# Shaping a nanobody against a RelE/StbE toxin

A tryptophan, largest of the amino acids, sits in a loop near the N terminus of our target, the mRNA interferase RelE/StbE from Thermococcus. Our binder is a nanobody, numbered sequentially along its chain.

Target: MSSGGSWVYKLLFHREVLKDMKKIPPETQLRIKQVLQTLKIAPESIHKKPLKGYDDLFSVRVGDYRIIIEPNHEENIIFVWMISHRGKVYERLKRRKGE

Starting nanobody: QVQLQESGGGLVQAGGSLRLSCAASGSTSSISLMGWYRQAPGKQRELVAVISRARINYADSVKGRFTISRDNAKNTVYLQMDSLRPEDTAVYYCNAITSRGGFRTYWGQGTQVTVSS

Predicted complex (target, then binder):
């Protein structure tokens, strides 16, 4: 059993995620921040759905919004690709990954 | 829905021990993480310890002195606090997280722990 520090995932963010967050209602932004903190300290406690069409991406639900993540188990890193309304995930993700 | 009830706080001398309990009721099978936070006067609420099926994690300031544990049959989480110091004085809050139907957090009412020199 590792110490608490060695269990913590490092979060890395796509350069546009801050802009994503600013578009979201403040009460939902708070809930998203709580999810991000939980991913750092106990990522297995967060339910994640595989994102169809992507082998390495998962979706985390917060109300009508989705956090799209890419865990890297070898590096103990979780990359956050985007935060988006559920209806816009695939359209926006295609653009973001093609960039 | 989840309700959390803390107990076990009180006044204790430095070097002493207390055991906090947090009983969960309601939709308890949906809980994926439980933990303890604390808030001292004039300070931000801070993480103390978390427990899930897969991990236990502690704040550096309490490692070796505090132990979190869970009794699944009673849906209860405990915080054993040994070698207490005056700086451990705070209101201690139980926290629970549910995730499968969308992320939600739940908090207890808090229990006061006061450590005198």
């Amino acid at each position: 059993m590792s110490s608490g520090g060695s269990w913590v995932y490092k979060l890395l963010f796509h350069r546009e995620v801050l802009k994503d967050m600013k578009k979201i209602p403040p009460e939902t932004q708070l809930r998203i921040k709580q999810v991000l903190q939980t991913l750092k300290i106990a990522p297995e406690s967060i339910h994640k759905k595989p994102l169809k069409g992507y082998d390495d991406l998962f979706s985390v639900r917060v109300g009508d919004y989705r956090i799209i993540i890419e865990p890297n188990h070898e590096e103990n890193i979780i990359f956050v690709w985007m935060i988006s309304h559920r209806g816009k995930v695939y359209e926006r993700l295609k653009r973001r990954k093609g960039e | 829905q989840v309700q959390l009830q803390e107990s076990g706080g009180g006044l204790v001398q430095a070097g002493g021990s207390l055991r906090l309990s947090c009983a969960a009721s309601g939709s308890t099978s949906s809980i994926s993480l439980m933990g303890w936070y604390r808030q001292a006067p004039g300070k931000q609420r801070e993480l103390v310890a978390v427990i899930s099926r897969a991990r236990i994690n502690y704040a550096d300031s309490v490692k070796g002195r505090f132990t979190i544990s869970r009794d699944n049959a009673k849906n209860t989480v405990y915080l054993q606090m040994d070698s207490l110091r005056p700086e451990d004085t705070a209101v201690y809050y139980c926290n629970a997280i549910t995730s499968r139907g969308g992320f939600r957090t739940y908090w207890g009412q808090g229990t006061q722990v006061t450590v005198s020199s």

That tryptophan, W7, borders a largely helical site running from R31 to H47, with R61 on a nearby strand. Every structure and outcome here is a computer prediction of the interface, and none is measured. Mutations always belong to the binder, and each step is compared with the current lead.

## Step 1: L33M+G102F

Q: L33 in CDR1 rests against target A42 and S45, while G102 in CDR3 grazes target R61. What does L33M+G102F do?

A: It is predicted to diminish binding sharply. No reliable complex emerges; the phenylalanine may be too bulky, though either mutation could be responsible.

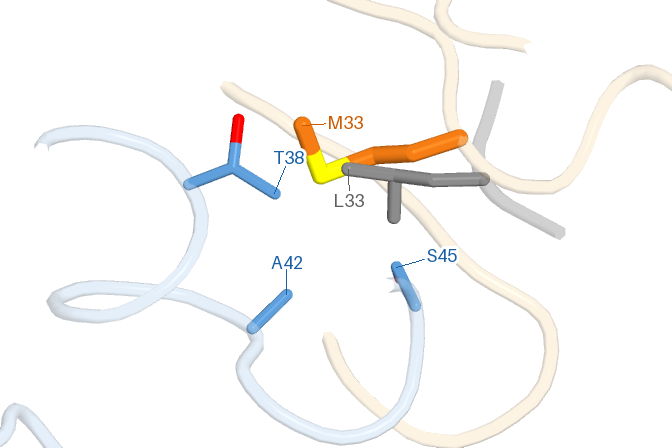
L33M beside target T38, A42 and S45, with the old side chain gray, the new one orange and target residues blue. Each close-up shows one of several predicted models, with close polar atoms joined by dashes; the description keeps to bonds found in a majority of the models.

## Step 2: S52K+I97Q

Q: S52 in CDR2 hydrogen-bonds to target E44, and I97 in CDR3 brushes target T38. How does S52K+I97Q fare?

A: Predicted binding diminishes greatly, and the binder's placement becomes uncertain. Lysine complements glutamate in charge but may be too long here.

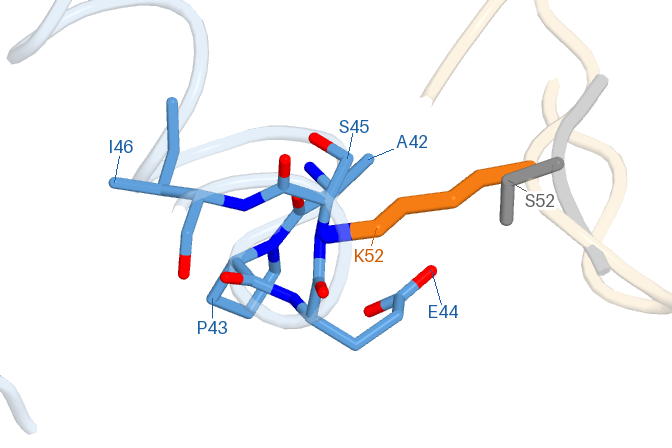
S52K overlaid on the earlier pose, near target E44 and S45.

## Step 3: T28I+T98I+G102D

Q: T28 in CDR1 and T98 in CDR3 make no lasting contact, and G102 grazes target R61. What about T28I+T98I+G102D?

A: The trio is predicted to boost binding and becomes the current lead. D102 forms a salt bridge with target R31 and a hydrogen bond to the target's G63 backbone. Binder T105 gains target Q34, while binder S52 and R100 lose their partners. Charge pairing may help, but the isoleucines, though making no steady contact, could shape the loops.

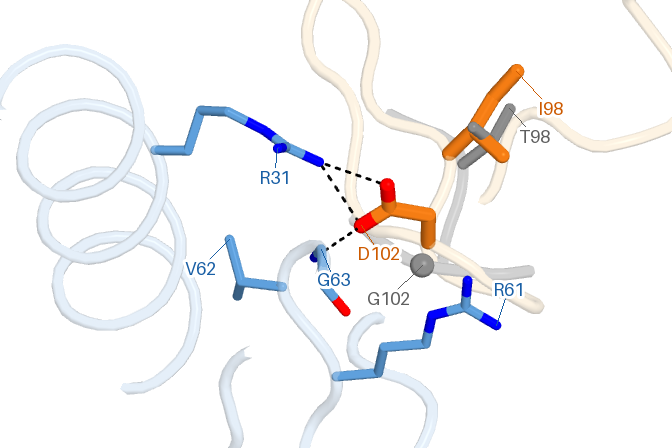
G102D and T98I with target R31, R61 and G63.

## Step 4: A54R+D102W+F103R

Q: A54 in CDR2 touches target E44, D102 pairs with target R31, and F103 in CDR3 nestles against target Q34, V35 and I46. What follows from A54R+D102W+F103R?

A: Modelled binding diminishes steeply, with no dependable arrangement. Removing a salt bridge while pushing charge into a greasy patch is plausibly costly.

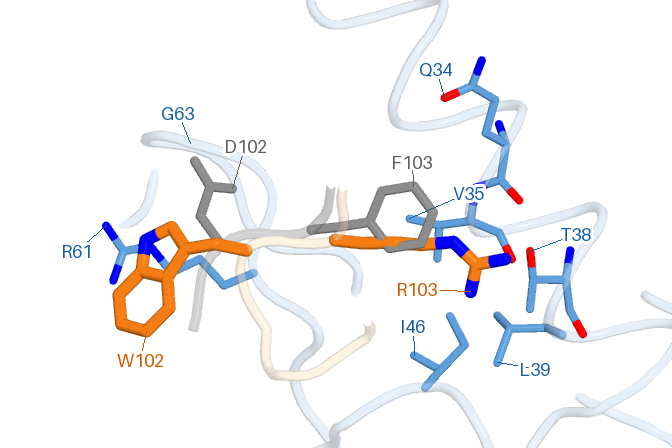
D102W and F103R overlaid on the earlier pose, near target V35, I46 and R61.

## Step 5: S32N+D102G+T105Q

Q: S32 in CDR1 hydrogen-bonds to target S45, D102 pairs with target R31, and T105 in CDR3 bonds to target Q34. Where does S32N+D102G+T105Q take us?

A: It is predicted to diminish binding. Q105 keeps its bond and binder R100 regains target H47, but N32 loses its hydrogen bonds and the salt bridge disappears. Those losses may add up.

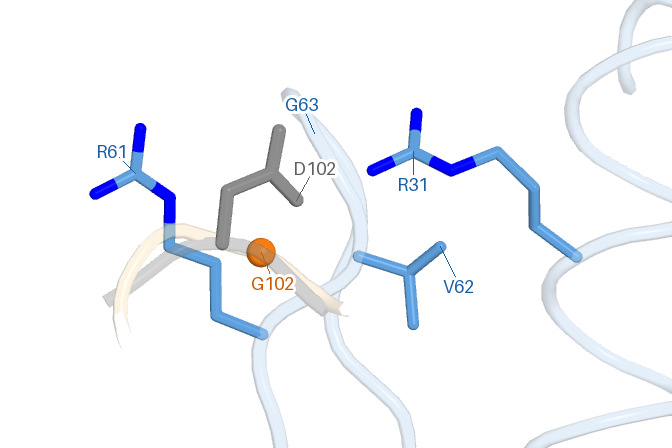
D102G beside target R31, R61 and G63.

## Step 6: V50F+S99N+T105Y

Q: V50 in CDR2 skims target I41, S99 in CDR3 bonds to the target's H47 backbone, and T105 bonds to target Q34. What does V50F+S99N+T105Y bring?

A: Expected binding diminishes heavily. F50 reaches target W7, I41 and A42, but N99 and Y105 touch the target without the old hydrogen bonds. Added bulk apparently cannot replace them.

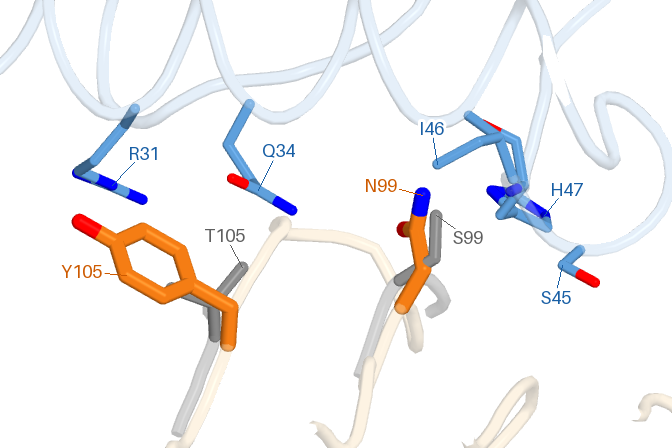
S99N and T105Y with target R31, Q34, I46 and H47.

## Step 7: S29F+R104E

Q: S29 in CDR1 has no steady partner, and R104 in CDR3 lies near the similarly positive target R31. What happens with S29F+R104E?

A: We get a predicted boost in binding, and both mutations carry forward. Neither new residue makes lasting contact, though binder V50 and N57 pick up target I41 and S6, respectively. Relief of charge repulsion is a reasonable, unproven explanation.

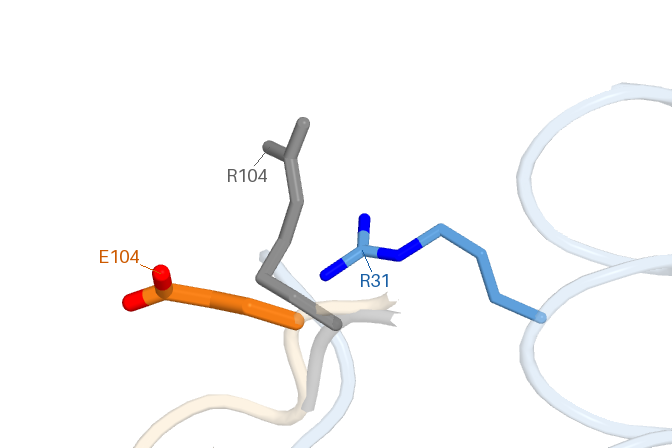
R104E near target R31.

## Step 8: I28T+A54R+T105N

Q: I28 has no steady contact, A54 touches target E44, and T105 bonds to target Q34. How does I28T+A54R+T105N compare?

A: Binding is predicted to diminish. R54 lies against target E44 without forming a salt bridge, and N105 touches target Q34 without a hydrogen bond. Losing that bond may matter.

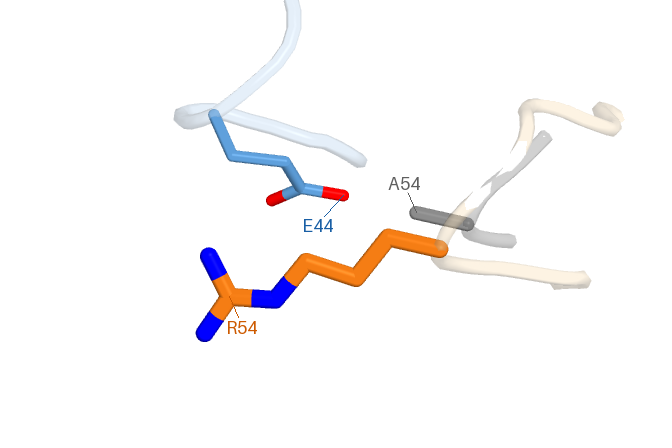
A54R beside target E44.

## Step 9: N57H+D102G+T105S

Q: N57 in CDR2 bonds to the target backbone at S6 and I41, D102 pairs with target R31, and T105 bonds to target Q34. What comes of N57H+D102G+T105S?

A: This set is predicted to boost binding and becomes the current lead. H57 leans on target I41 and S105 keeps its bond. Binder R55 gains a bond to the target's W7 backbone, and framework L47 meets target Q37. Better seating may explain the gain; the salt bridge from position 102 appears dispensable.

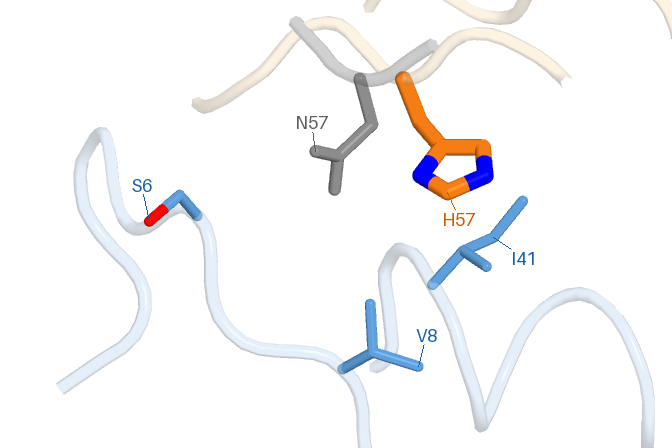
N57H with target S6, V8 and I41.

## Step 10: R55L+H57A+I97L

Q: R55 in CDR2 forms a salt bridge with target E44 and bonds to the target's W7 backbone, H57 leans on target I41, and I97 brushes target T38. What about R55L+H57A+I97L?

A: Computed binding diminishes sharply. L97 settles against target T38, but L55 retains only target A42, and A57 scarcely reaches target I41. Leucine cannot supply arginine's polar bonds, a likely cost.

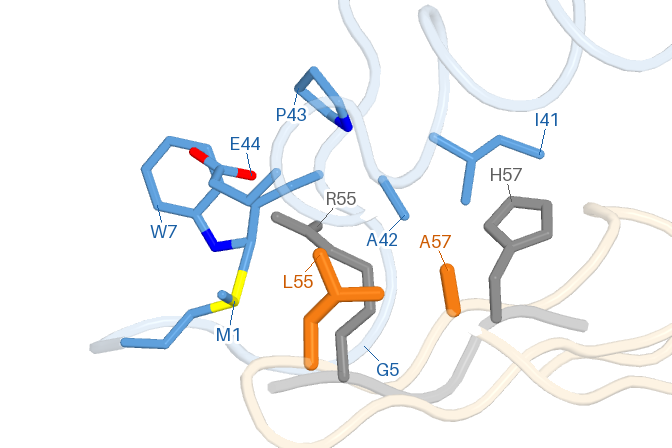
R55L and H57A near target W7, I41, A42 and E44.

## Step 11: R55Y+G102Y+S105K

Q: R55 links target W7 and E44, G102 grazes target R61, and S105 bonds to target Q34. What does R55Y+G102Y+S105K do?

A: It is predicted to diminish binding severely, leaving no trustworthy complex. Lost charge at 55, crowding at 102 or a lysine near target R31 could each contribute.

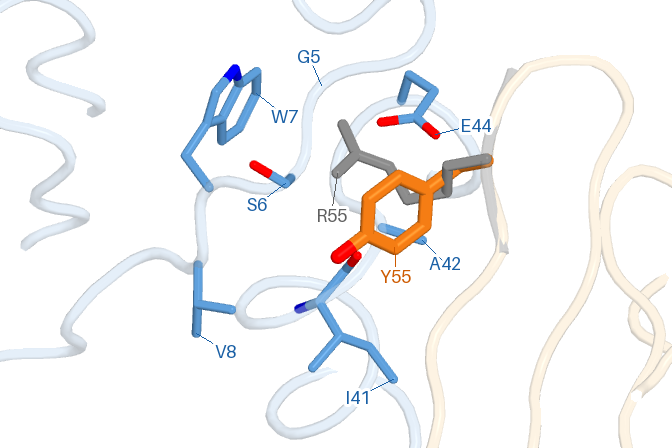
R55Y overlaid on the earlier pose, near target W7, A42 and E44.

## Step 12: L33P+R55Q+S99V

Q: L33 covers target A42 and S45, R55 pairs with target E44, and S99 bonds to the target's H47 backbone. How does L33P+R55Q+S99V fare?

A: Predicted binding diminishes drastically, and the binder's position is unresolved. Glutamine lacks the charge, valine lacks the hydroxyl, and proline may distort CDR1.

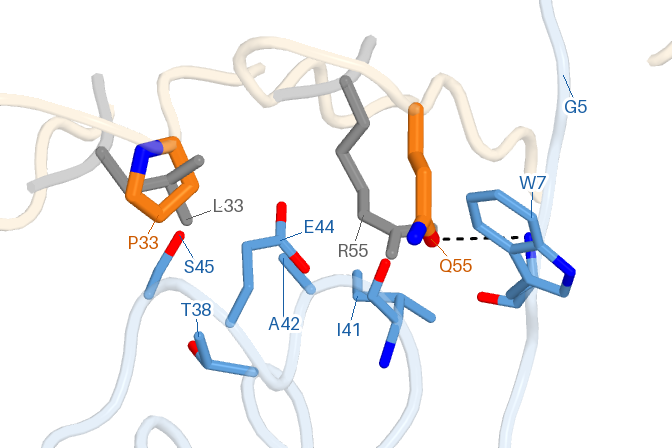
R55Q and L33P near target W7, A42, E44 and S45.

## Step 13: H57I+I97Y+F103L

Q: H57 meets target I41, I97 brushes target T38, and F103 contacts target R31, Q34, V35 and I46. What follows from H57I+I97Y+F103L?

A: The models show greatly diminished binding and no convincing fit. Leucine may underfill the phenylalanine's space, while tyrosine may crowd the target helix.

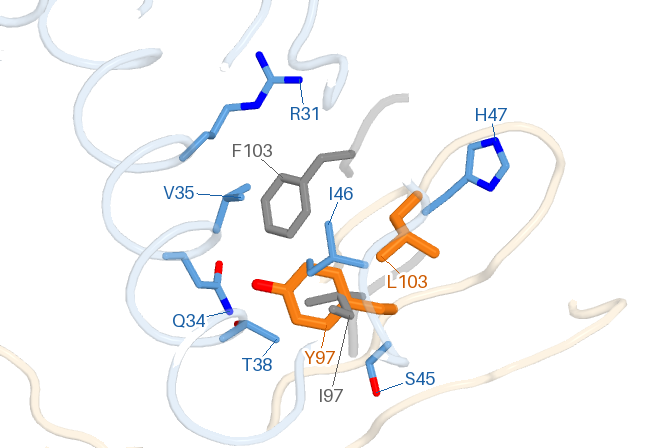
F103L and I97Y overlaid on the earlier pose, near target Q34, V35, T38 and I46.

## Step 14: H57N+G102D+E104R

Q: H57 meets target I41, G102 grazes target R61, and E104 has no steady partner. What happens when H57N+G102D+E104R restores earlier residues?

A: Binding is predicted to diminish by a wide margin. D102 again pairs with target R31 and N57 bonds to the target's I41 backbone, but binder L47 and F103 each lose a contact. The returning positive charge may hurt, though the contacts hardly explain so large a drop.

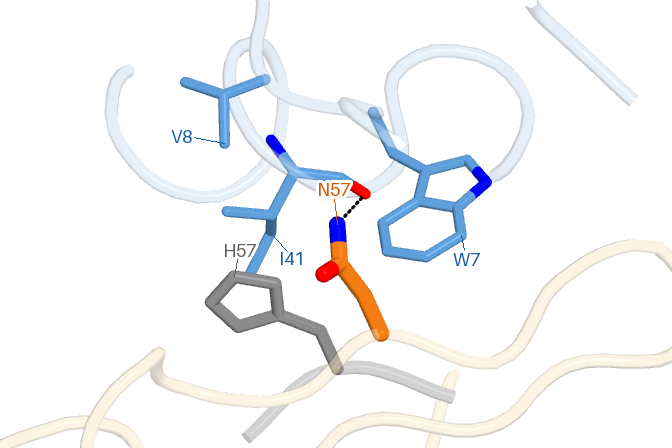
H57N with target W7, V8 and I41.

## Step 15: A54S+N95Y

Q: A54 touches target E44, and N95, at the base of CDR3, hydrogen-bonds to target Q34. What does A54S+N95Y bring?

A: Modelled binding diminishes. Binder S52 and S54 bond to target E44, and binder E104 pairs with target R31. However, Y95 loses its hydrogen bond, and binder L33, L47 and F103 each shed a contact, suggesting that the new polar bonds come with a poorer fit.

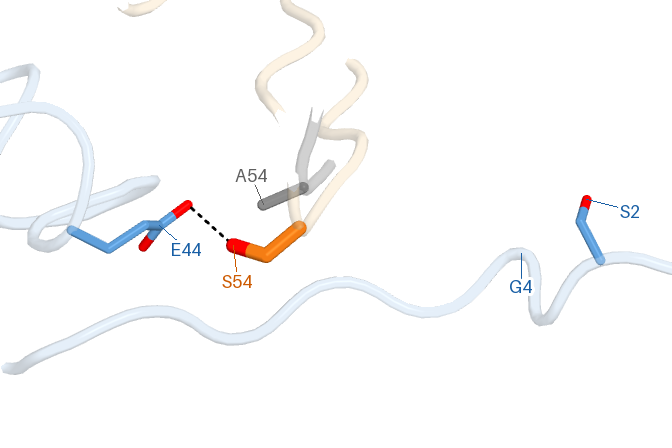
A54S with target S2, G4 and E44.

## Step 16: S32Q+R55Y+S105T

Q: S32 bonds to target S45, R55 to target W7 and E44, and S105 to target Q34. Where does S32Q+R55Y+S105T take us?

A: It is predicted to diminish binding steeply, with no credible placement. Threonine served at 105 in earlier leads, so suspicion falls on the other two mutations.

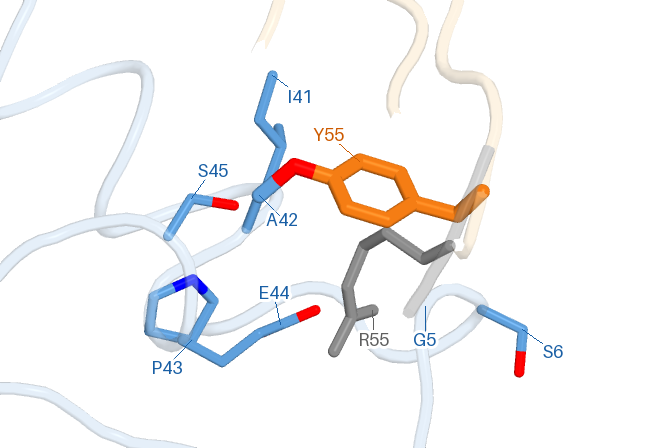
R55Y near target I41, A42 and E44.

## Step 17: R100N+G101N+F103A

Q: In CDR3, R100 lies against target H47, G101 skims target R61, and F103 covers target R31, Q34, V35 and I46. What about R100N+G101N+F103A?

A: Expected binding diminishes greatly. N101 bonds to target R61, but N100 loses touch, A103 gives up target R31 and Q34, and binder S99 loses its hydrogen bond. Without the ring, the loop may sit less firmly.

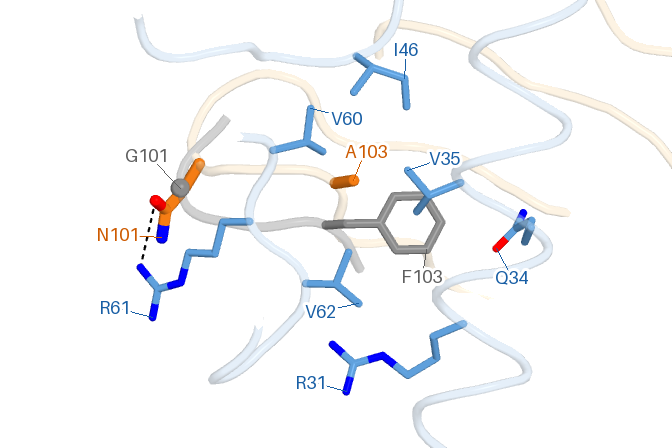
F103A and G101N with target R31, V35, I46 and R61.

## What this target wants

The best design comes from step 9. It carries T28I+S29F+N57H+T98I+R104E+T105S and is predicted to bind far better than the start, with a confidently modelled interface.

Final nanobody: QVQLQESGGGLVQAGGSLRLSCAASGSIFSISLMGWYRQAPGKQRELVAVISRARIHYADSVKGRFTISRDNAKNTVYLQMDSLRPEDTAVYYCNAIISRGGFESYWGQGTQVTVSS

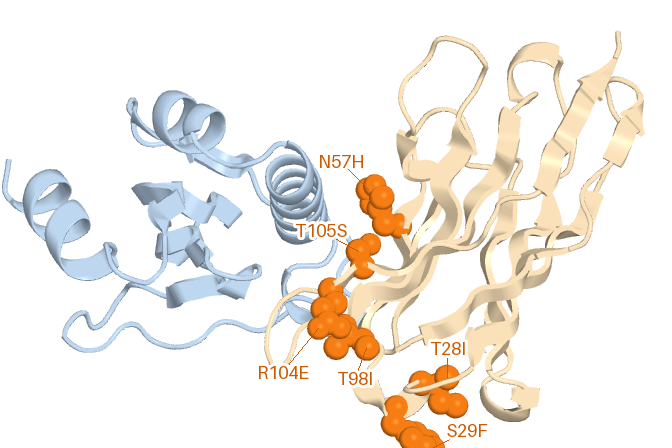
The final complex, target pale blue and binder pale orange, with side chains that differ from the start as orange spheres.

Because mutations come in groups, individual preferences remain inferences. The predictions favor an aromatic F103 against target V35 and I46, its backbone bonded to target R31 and R61, and a positive R55 linking target E44 to the W7 backbone. They favor small polar residues for hydrogen bonding: S32 to target S45, S99 to target H47, and N95 and S105 to target Q34, which framework Y37 also reaches. Close packing comes from L33 on target A42, a compact A54 on target E44, and L47 and H57 on target I41.

The predictions disfavor aromatic bulk at 102, positive charge at 104 near target R31, and trading well-placed small residues for larger ones. An extra salt bridge appears to be worth little if the surrounding fit suffers.